Substitutions in a minibinder against a halobacterial PD(D/E)XK endonuclease domain-containing protein

Target sequence: METHRKGELTEAVAIAELKRRGVPVVVPFGDSERYDLVAEASGSFYRLQVKTGLFDGETVEFRGYSVHTNSRGNVHDQYEEDVDYFLVYCHDLEAMYLVDEDDVASNMRLRVAEPDVEQPSINWAEDYEFDEQWPRPGAPARN

Starting binder, 69 residues: MNVEYERPIRDLTREEAVELAISLLRRVRQAVRDGAGPGAGRDAEVRFADGRTVPVAQALVELVDAARR

Structure prediction before any mutation:
């Protein structure tokens, strides 16, 4: 499947999974918005960017930036103030994660499998599971 | 907007369900763009071959489920 079509499928799946959980979702009006959708919780609205999480057998990886091409080549644009959370869906695991945008500088890997060698800092996928985080979003970095 | 499918979901292959899910989302986004606001697709419904008419969001759930079978 083409990368563009996979991204569209991921967005459709994410919306369906939010609907299944009773989360109200709004599709933004314009094409220029940096986020894909708005989700509501307890009267608050959160701007979400949907990301495909790629599973390699050990981790789910996604990009915390967008890529576009201009006359100078590929450009990586950070989301920062335009997005509250990444809504990461991994098709291989059928798993959805909620990750505070402030926690992601570039690519982020959410670890599923125990590493063969002890590592000093691990973002465990289980700590970002959507159902455990929503509507309590977020790493301490936001608050 | 109103969308009508001629085949029941149970008869769709996984790839057909994927295509319909993507197509439905594209139509929602286009309707929002054309209809002057984010609420433009709210009243949109999908009619399935079994005679059910459901909101677009529920239809998307069913198509996604078929795509993952």
């Amino acid at each position: 499947m083409e990368t563009h079509r996979k991204g569209e499928l991921t967005e459709a799946v994410a919306i369906a999974e939010l609907k299944r959980r009773g989360v109200p979702v709004v599709v933004p009006f314009g094409d220029s918005e940096r986020y894909d959708l708005v989700a509501e919780a307890s009267g608050s609205f959160y701007r979400l960017q949907v990301k495909t999480g790629l599973f390699d057998g050990e981790t789910v990886e996604f990009r915390g930036y967008s890529v576009h091409t201009n006359s100078r080549g590929n450009v990586h644009d950070q989301y920062e103030e335009d997005v509250d959370y990444f809504l990461v869906y991994c098709h291989d695991l059928e798993a959805m994660y909620l990750v505070d945008e402030d926690d992601v500088a570039s690519n982020m890997r959410l670890r599923v499998a125990e590493p063969d060698v002890e590592q000093p800092s691990i973002n465990w996928a289980e700590d970002y599971e959507f159902d455990e985080q929503w509507p309590r979003p977020g790493a301490p970095a936001r608050n | 907007m109103n969308v009508e499918y001629e085949r029941p979901i149970r008869d769709l292959t996984r790839e057909e369900a994927v295509e319909l899910a993507i197509s439905l989302l594209r139509r929602v986004r286009q309707a929002v763009r054309d209809g002057a606001g984010p609420g433009a697709g709210r009243d949109a419904e999908v009619r399935f071959a079994d005679g059910r008419t459901v909101p677009v969001a529920q239809a998307l759930v069913e198509l996604v489920d078929a795509a993952r079978r």

The binder lays two helices against a helical stretch of the target, where the nonpolar L9, A12, V13, I15 and A16 are bordered by the charged R5, E8, E11, E17, K19 and R20. Its first helix also reaches a target loop at V27, F29 and D31. All structures and binding effects here come from computation, not experiment. Each step modifies the best design so far, called the template, and is compared with it. Substitutions always refer to the binder.

Step 1. V18I/L60V alters V18, which rests on target L9, and L60, which covers target A12 and I15. Swapping in this pair is predicted to give a weaker binder, and the template stays. I18 still meets L9, but V60 touches only A12. The shorter valine may leave I15 less well covered, though either substitution could be responsible.

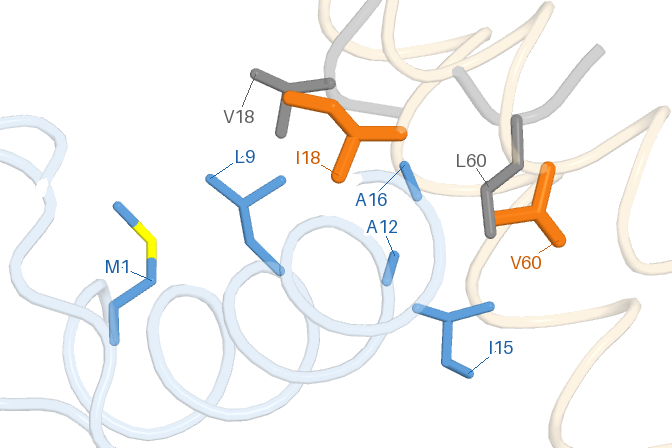
V18I/L60V near target L9, A12 and I15, with old side chains in gray, new ones in orange and target residues in blue. Only one of the repeated predictions is pictured each time, with dashes for its possible hydrogen bonds; the discussion ignores those that don't recur across predictions.

Step 2. R26Y/L60S replaces an arginine that forms a salt bridge with target E8, close to the like-charged target R5, and the leucine over target A12 and I15. The pair hurts computed binding severely and is dropped. No reliable bound arrangement emerges. Tyrosine cannot supply the charge and serine offers little nonpolar surface, so both may contribute.

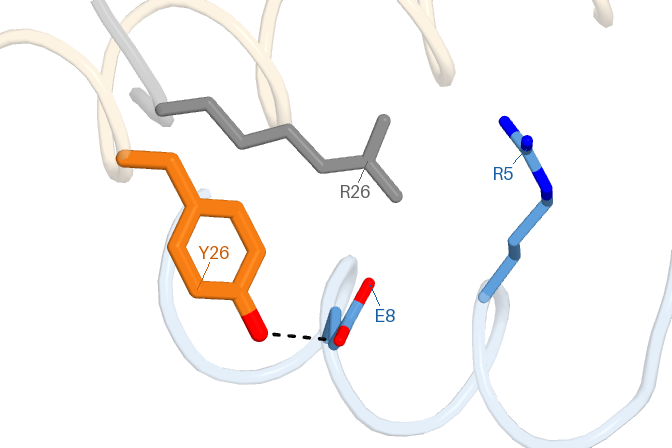
R26Y with target R5 and E8.

Step 3. E19Q/V32T/D65T changes E19 and D65, which form salt bridges with target R5 and R20, and V32, which lies against target F29. The binder is now expected to bind far less readily, and the template is unchanged. Its position on the target is uncertain. Neutralizing the acids and adding a hydroxyl beside an aromatic ring are plausible, but inseparable, costs.

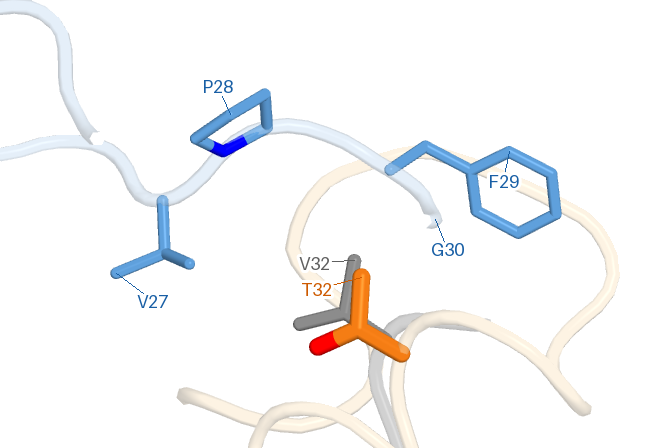
V32T beside target V27, P28 and F29.

Step 4. A40P/A57D changes loop residue A40, which has no steady target contact, and A57, which touches target K19. These substitutions leave a binder predicted to be about equally good, and they are not adopted. P40 also makes no steady contact, while D57 keeps the packing and adds a salt bridge to K19. Solvent exposure may limit what that charge pair is worth.

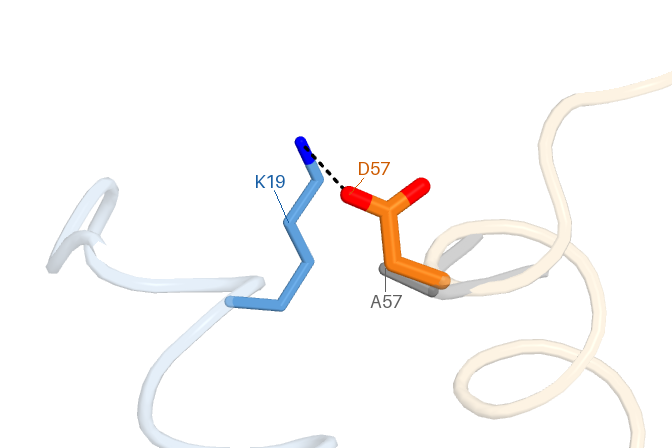
A57D with target K19.

Step 5. L25R/A57I replaces L25, seated against target E11, A12 and I15, and A57, beside target K19. Computed binding suffers, and the variant is set aside. It has no dependable placement on the target. Although arginine could in principle pair with E11, its charge probably suits the surface of A12 and I15 poorly; the effect of I57 is unresolved.

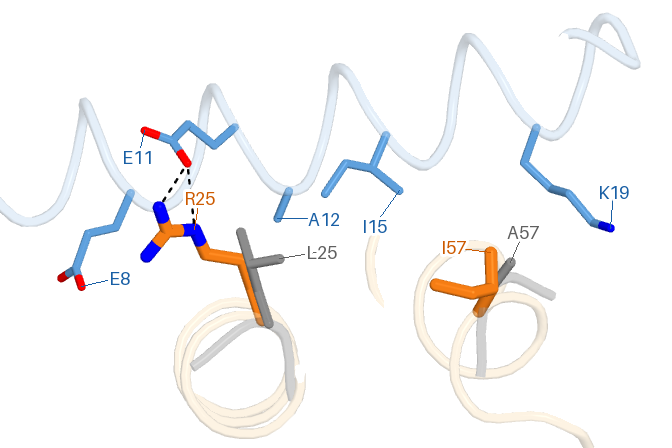
L25R/A57I with target E11, A12, I15 and K19.

Step 6. L25F/D65E changes the same leucine on target E11, A12 and I15, along with the aspartate paired with target R20 and near target E17. The binder is predicted to bind much less readily, so the template stands. The complex cannot be modelled with confidence. Both substitutions keep their chemical class but add size, suggesting that fit matters at one or both positions.

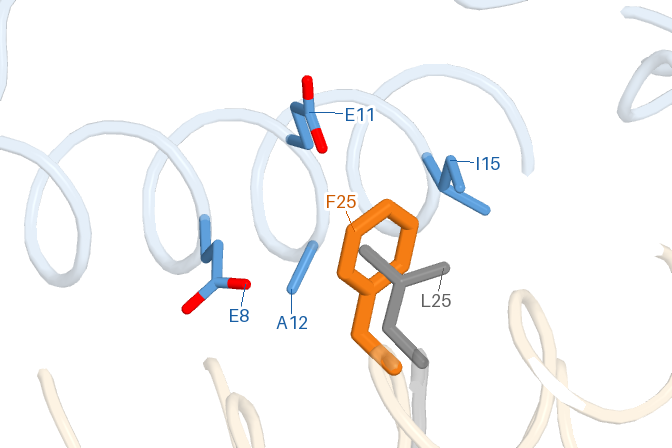
L25F with target E8, E11, A12 and I15.

Step 7. V64W/D65Y replaces V64, which sits on target A12, V13 and A16, and D65, the partner of target R20. Introducing these aromatics is expected to make a far weaker binder, and neither is kept. No trustworthy binding mode is found. Tryptophan may be too bulky for this closely apposed helix face, and tyrosine gives up the acidic charge.

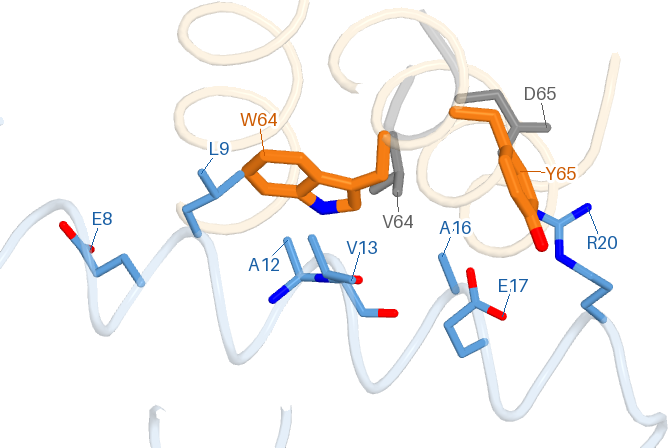
V64W/D65Y laid onto the template's pose, with target A12, V13, A16, E17 and R20.

Step 8. A40P/G41L/A57D changes loop residues A40 and G41, neither in steady contact with the target, and A57, which touches target K19. The combination greatly helps computed binding and becomes the template. L41 packs against target V27 and D57 pairs with K19, while binder L60 loses contact with target A12. Because A40P/A57D was neutral in step 4, the gain points to G41L, at least in this background. Leucine probably buries nonpolar surface that glycine cannot reach.

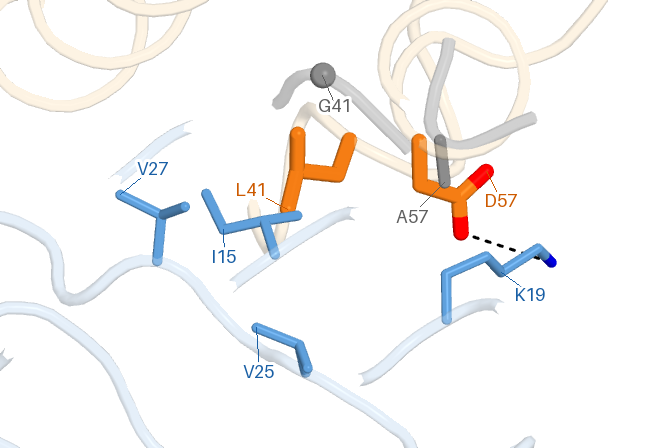
G41L/A57D with target I15, K19, V25 and V27.

Step 9. I22V/L25F/R42A alters I22, lying on target R5, E8 and L9; L25, on target E11, A12 and I15; and R42, which grazes target P24. The binder is now predicted to bind far less readily, and the step 8 template remains. V22 loses R5, F25 loses A12, and A42 has no steady contact. Binder R29 also loses its hydrogen bond to the backbone of target D36. Together these suggest a less snug first helix.

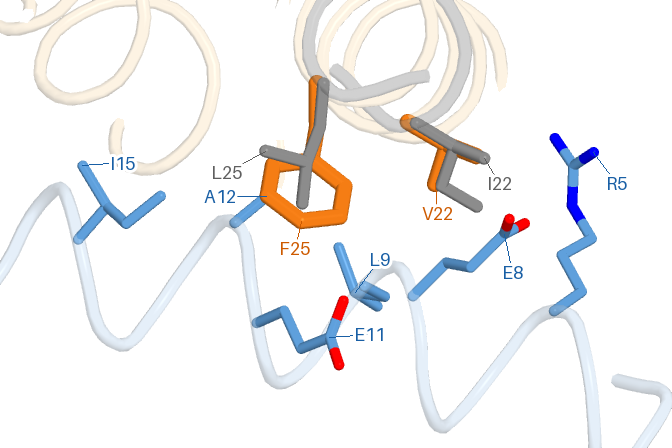
I22V/L25F with target R5, E8, L9, E11, A12 and I15.

Step 10. E19D/R26H/V61H changes E19, now only brushing target R5; R26, paired with target E8; and V61, on target A16 and K19. Swapping these in gives a much weaker predicted binder, which is discarded. D19 forms a salt bridge with R5, H26 hydrogen-bonds to E8, and H61 extends its packing to target R20. The added contacts may not offset a weaker attraction to E8 or a polar ring against A16.

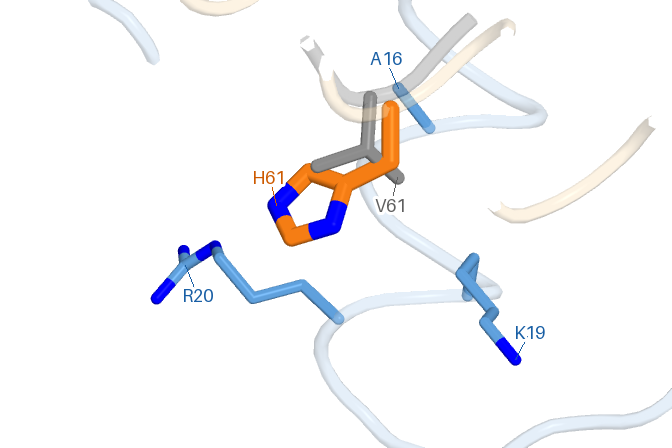
V61H with target A16, K19 and R20.

Step 11. I22E/V32Y/L60I replaces I22, on target R5, E8 and L9; V32, on target V27 and F29; and L60, on target I15. The set hurts modelled binding badly and is not retained. E22 hydrogen-bonds to the backbone of L9 but brings its negative charge close to E8. Y32 loses F29, while I60 touches both I15 and target A12. Repulsion at E8 and poorer loop packing are likely contributors.

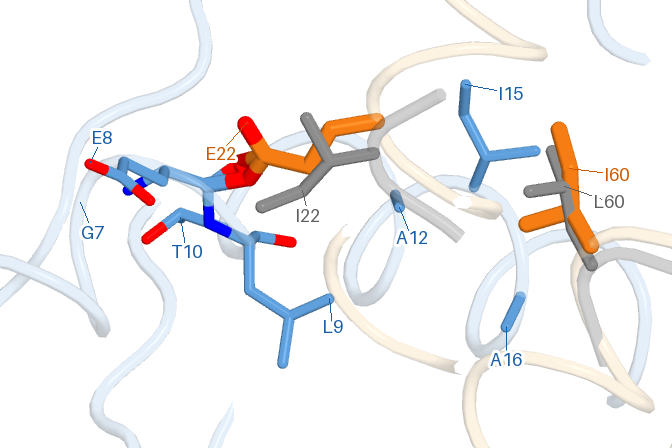
I22E/L60I with target E8, L9, A12 and I15.

Step 12. E19V/R26Y/R29Q changes E19, marginally touching target R5, and the arginines paired with target E8 and E11; R29 also hydrogen-bonds to the backbone of target D36. The binder is expected to bind much less readily, and the template holds. V19 remains marginal, Y26 has no steady contact, and Q29 makes just a hydrogen bond to E11. Leaving these target glutamates without their positive partners probably accounts for much of the decline.

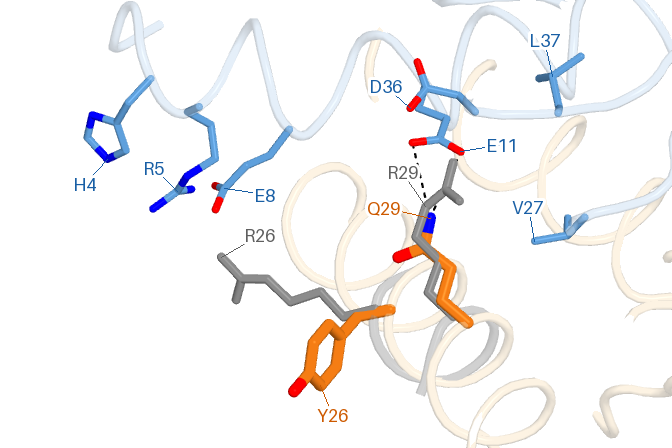
R26Y/R29Q with target R5, E8, E11 and D36.

Step 13. Y5L/D43E changes a strand residue and a loop residue, neither in steady contact with the target. The pair yields a stronger predicted binder and becomes the template. The new side chains also stay off the interface, but binder V28, P38 and L41 gain packing on target V27, V26 and V25, respectively. An indirect shift of the loop is possible. Similar contacts appeared in step 10, however, so they do not explain the gain by themselves.

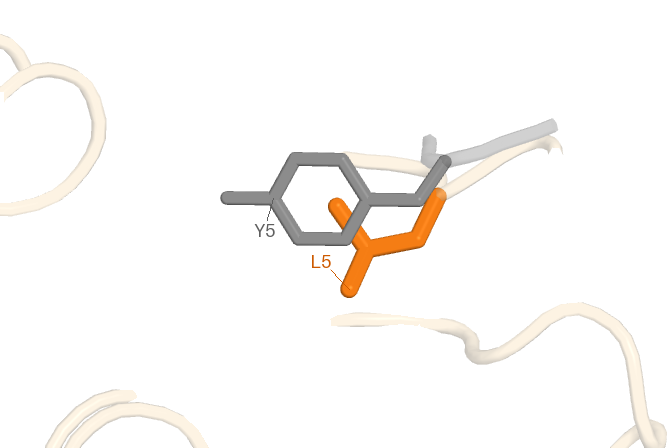
Y5L, with no target residue close enough to be drawn.

Step 14. V64L/R68W replaces V64, on target V13 and A16, and R68, which pairs with target E17, hydrogen-bonds to target Y89 and lies near target R20. This neither helps nor hurts computed binding appreciably, and the step 13 template remains. L64 packs on target A12 and V13, and W68 on target L9. New nonpolar packing and relief of repulsion from R20 may balance the lost polar contacts.

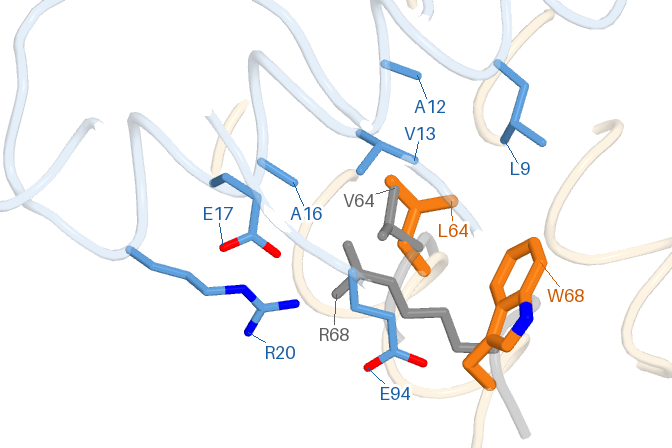
V64L/R68W with target L9, A12, V13, A16, E17 and R20.

Step 15. R29H/V61W changes R29, which engages target E11, V27 and the D36 backbone, and V61, on target A16 and K19. The binder is predicted to bind far less readily, and the template is kept. H29 makes only a hydrogen bond to E11, and W61 leaves A16 to lie on K19 and target R20. Binder V28 and P38 lose their packing too. Histidine probably lacks the reach and charge of arginine, and tryptophan may fit poorly over A16.

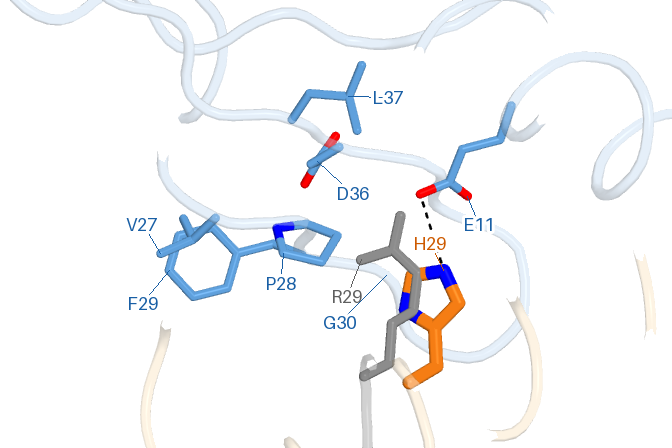
R29H with target E11, V27 and D36.

Step 16. R33Y/G37W/V64Y replaces R33, paired with target D31; G37, which has no steady contact; and V64, on target V13 and A16. Swapping in these residues is predicted to leave a far weaker binder, and they are rejected. Y33 only skims the target loop and W37 has no steady contact. Y64 keeps its packing and hydrogen-bonds to target Y89, while binder R68 switches from target E17 to E94. Binder V28 and P38 again disengage. The lost D31 salt bridge and a disturbed binder loop are both possible causes.

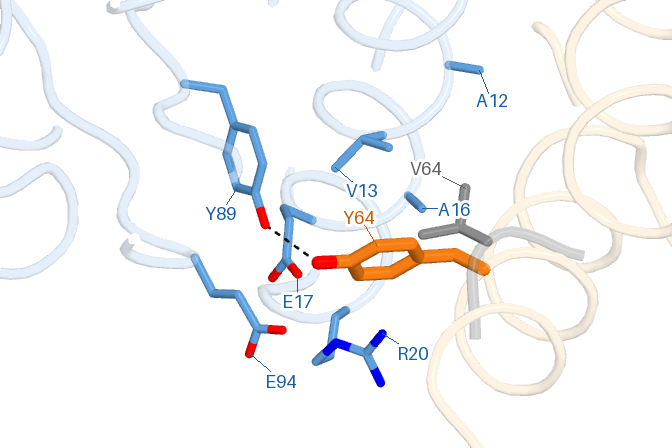
V64Y with target V13, A16, E17 and Y89.

The best design is the step 13 template, carrying Y5L/A40P/G41L/D43E/A57D. It has a confidently modelled interface and is predicted to bind far better than the starting binder.

Final sequence: MNVELERPIRDLTREEAVELAISLLRRVRQAVRDGAGPGPLREAEVRFADGRTVPVDQALVELVDAARR

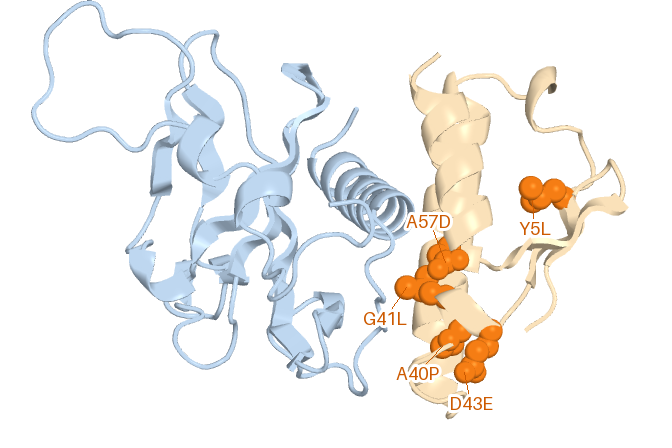
The final complex, with the target in pale blue, the binder in pale orange and side chains that differ from the start as orange spheres.

The predictions favor a binder with an aliphatic center. Binder V18, I22, L25, L60, V61 and V64 cover the target helix from L9 to A16, and V28 and V32 meet the target loop at V27 and F29. The best-supported addition is leucine at binder position 41, which in the final model spans target I15, V25 and V27.

Around this center, the predictions favor complementary charges: arginines at binder positions 26, 29 and 33 for target E8, E11 and D31, and aspartate at 65 for target R20. Binder E19 and D57 pair with target R5 and K19, although the latter pairing shows no clear benefit. Positions 64 and 68 tolerate leucine and tryptophan together.

The patterns to avoid are charge at binder positions 22 and 25, aromatic rings at 25, 61 and 64, smaller residues at 60, and replacement of R26, R29 or D65. All were tried alongside other substitutions, so these cautions are inferences from combinations.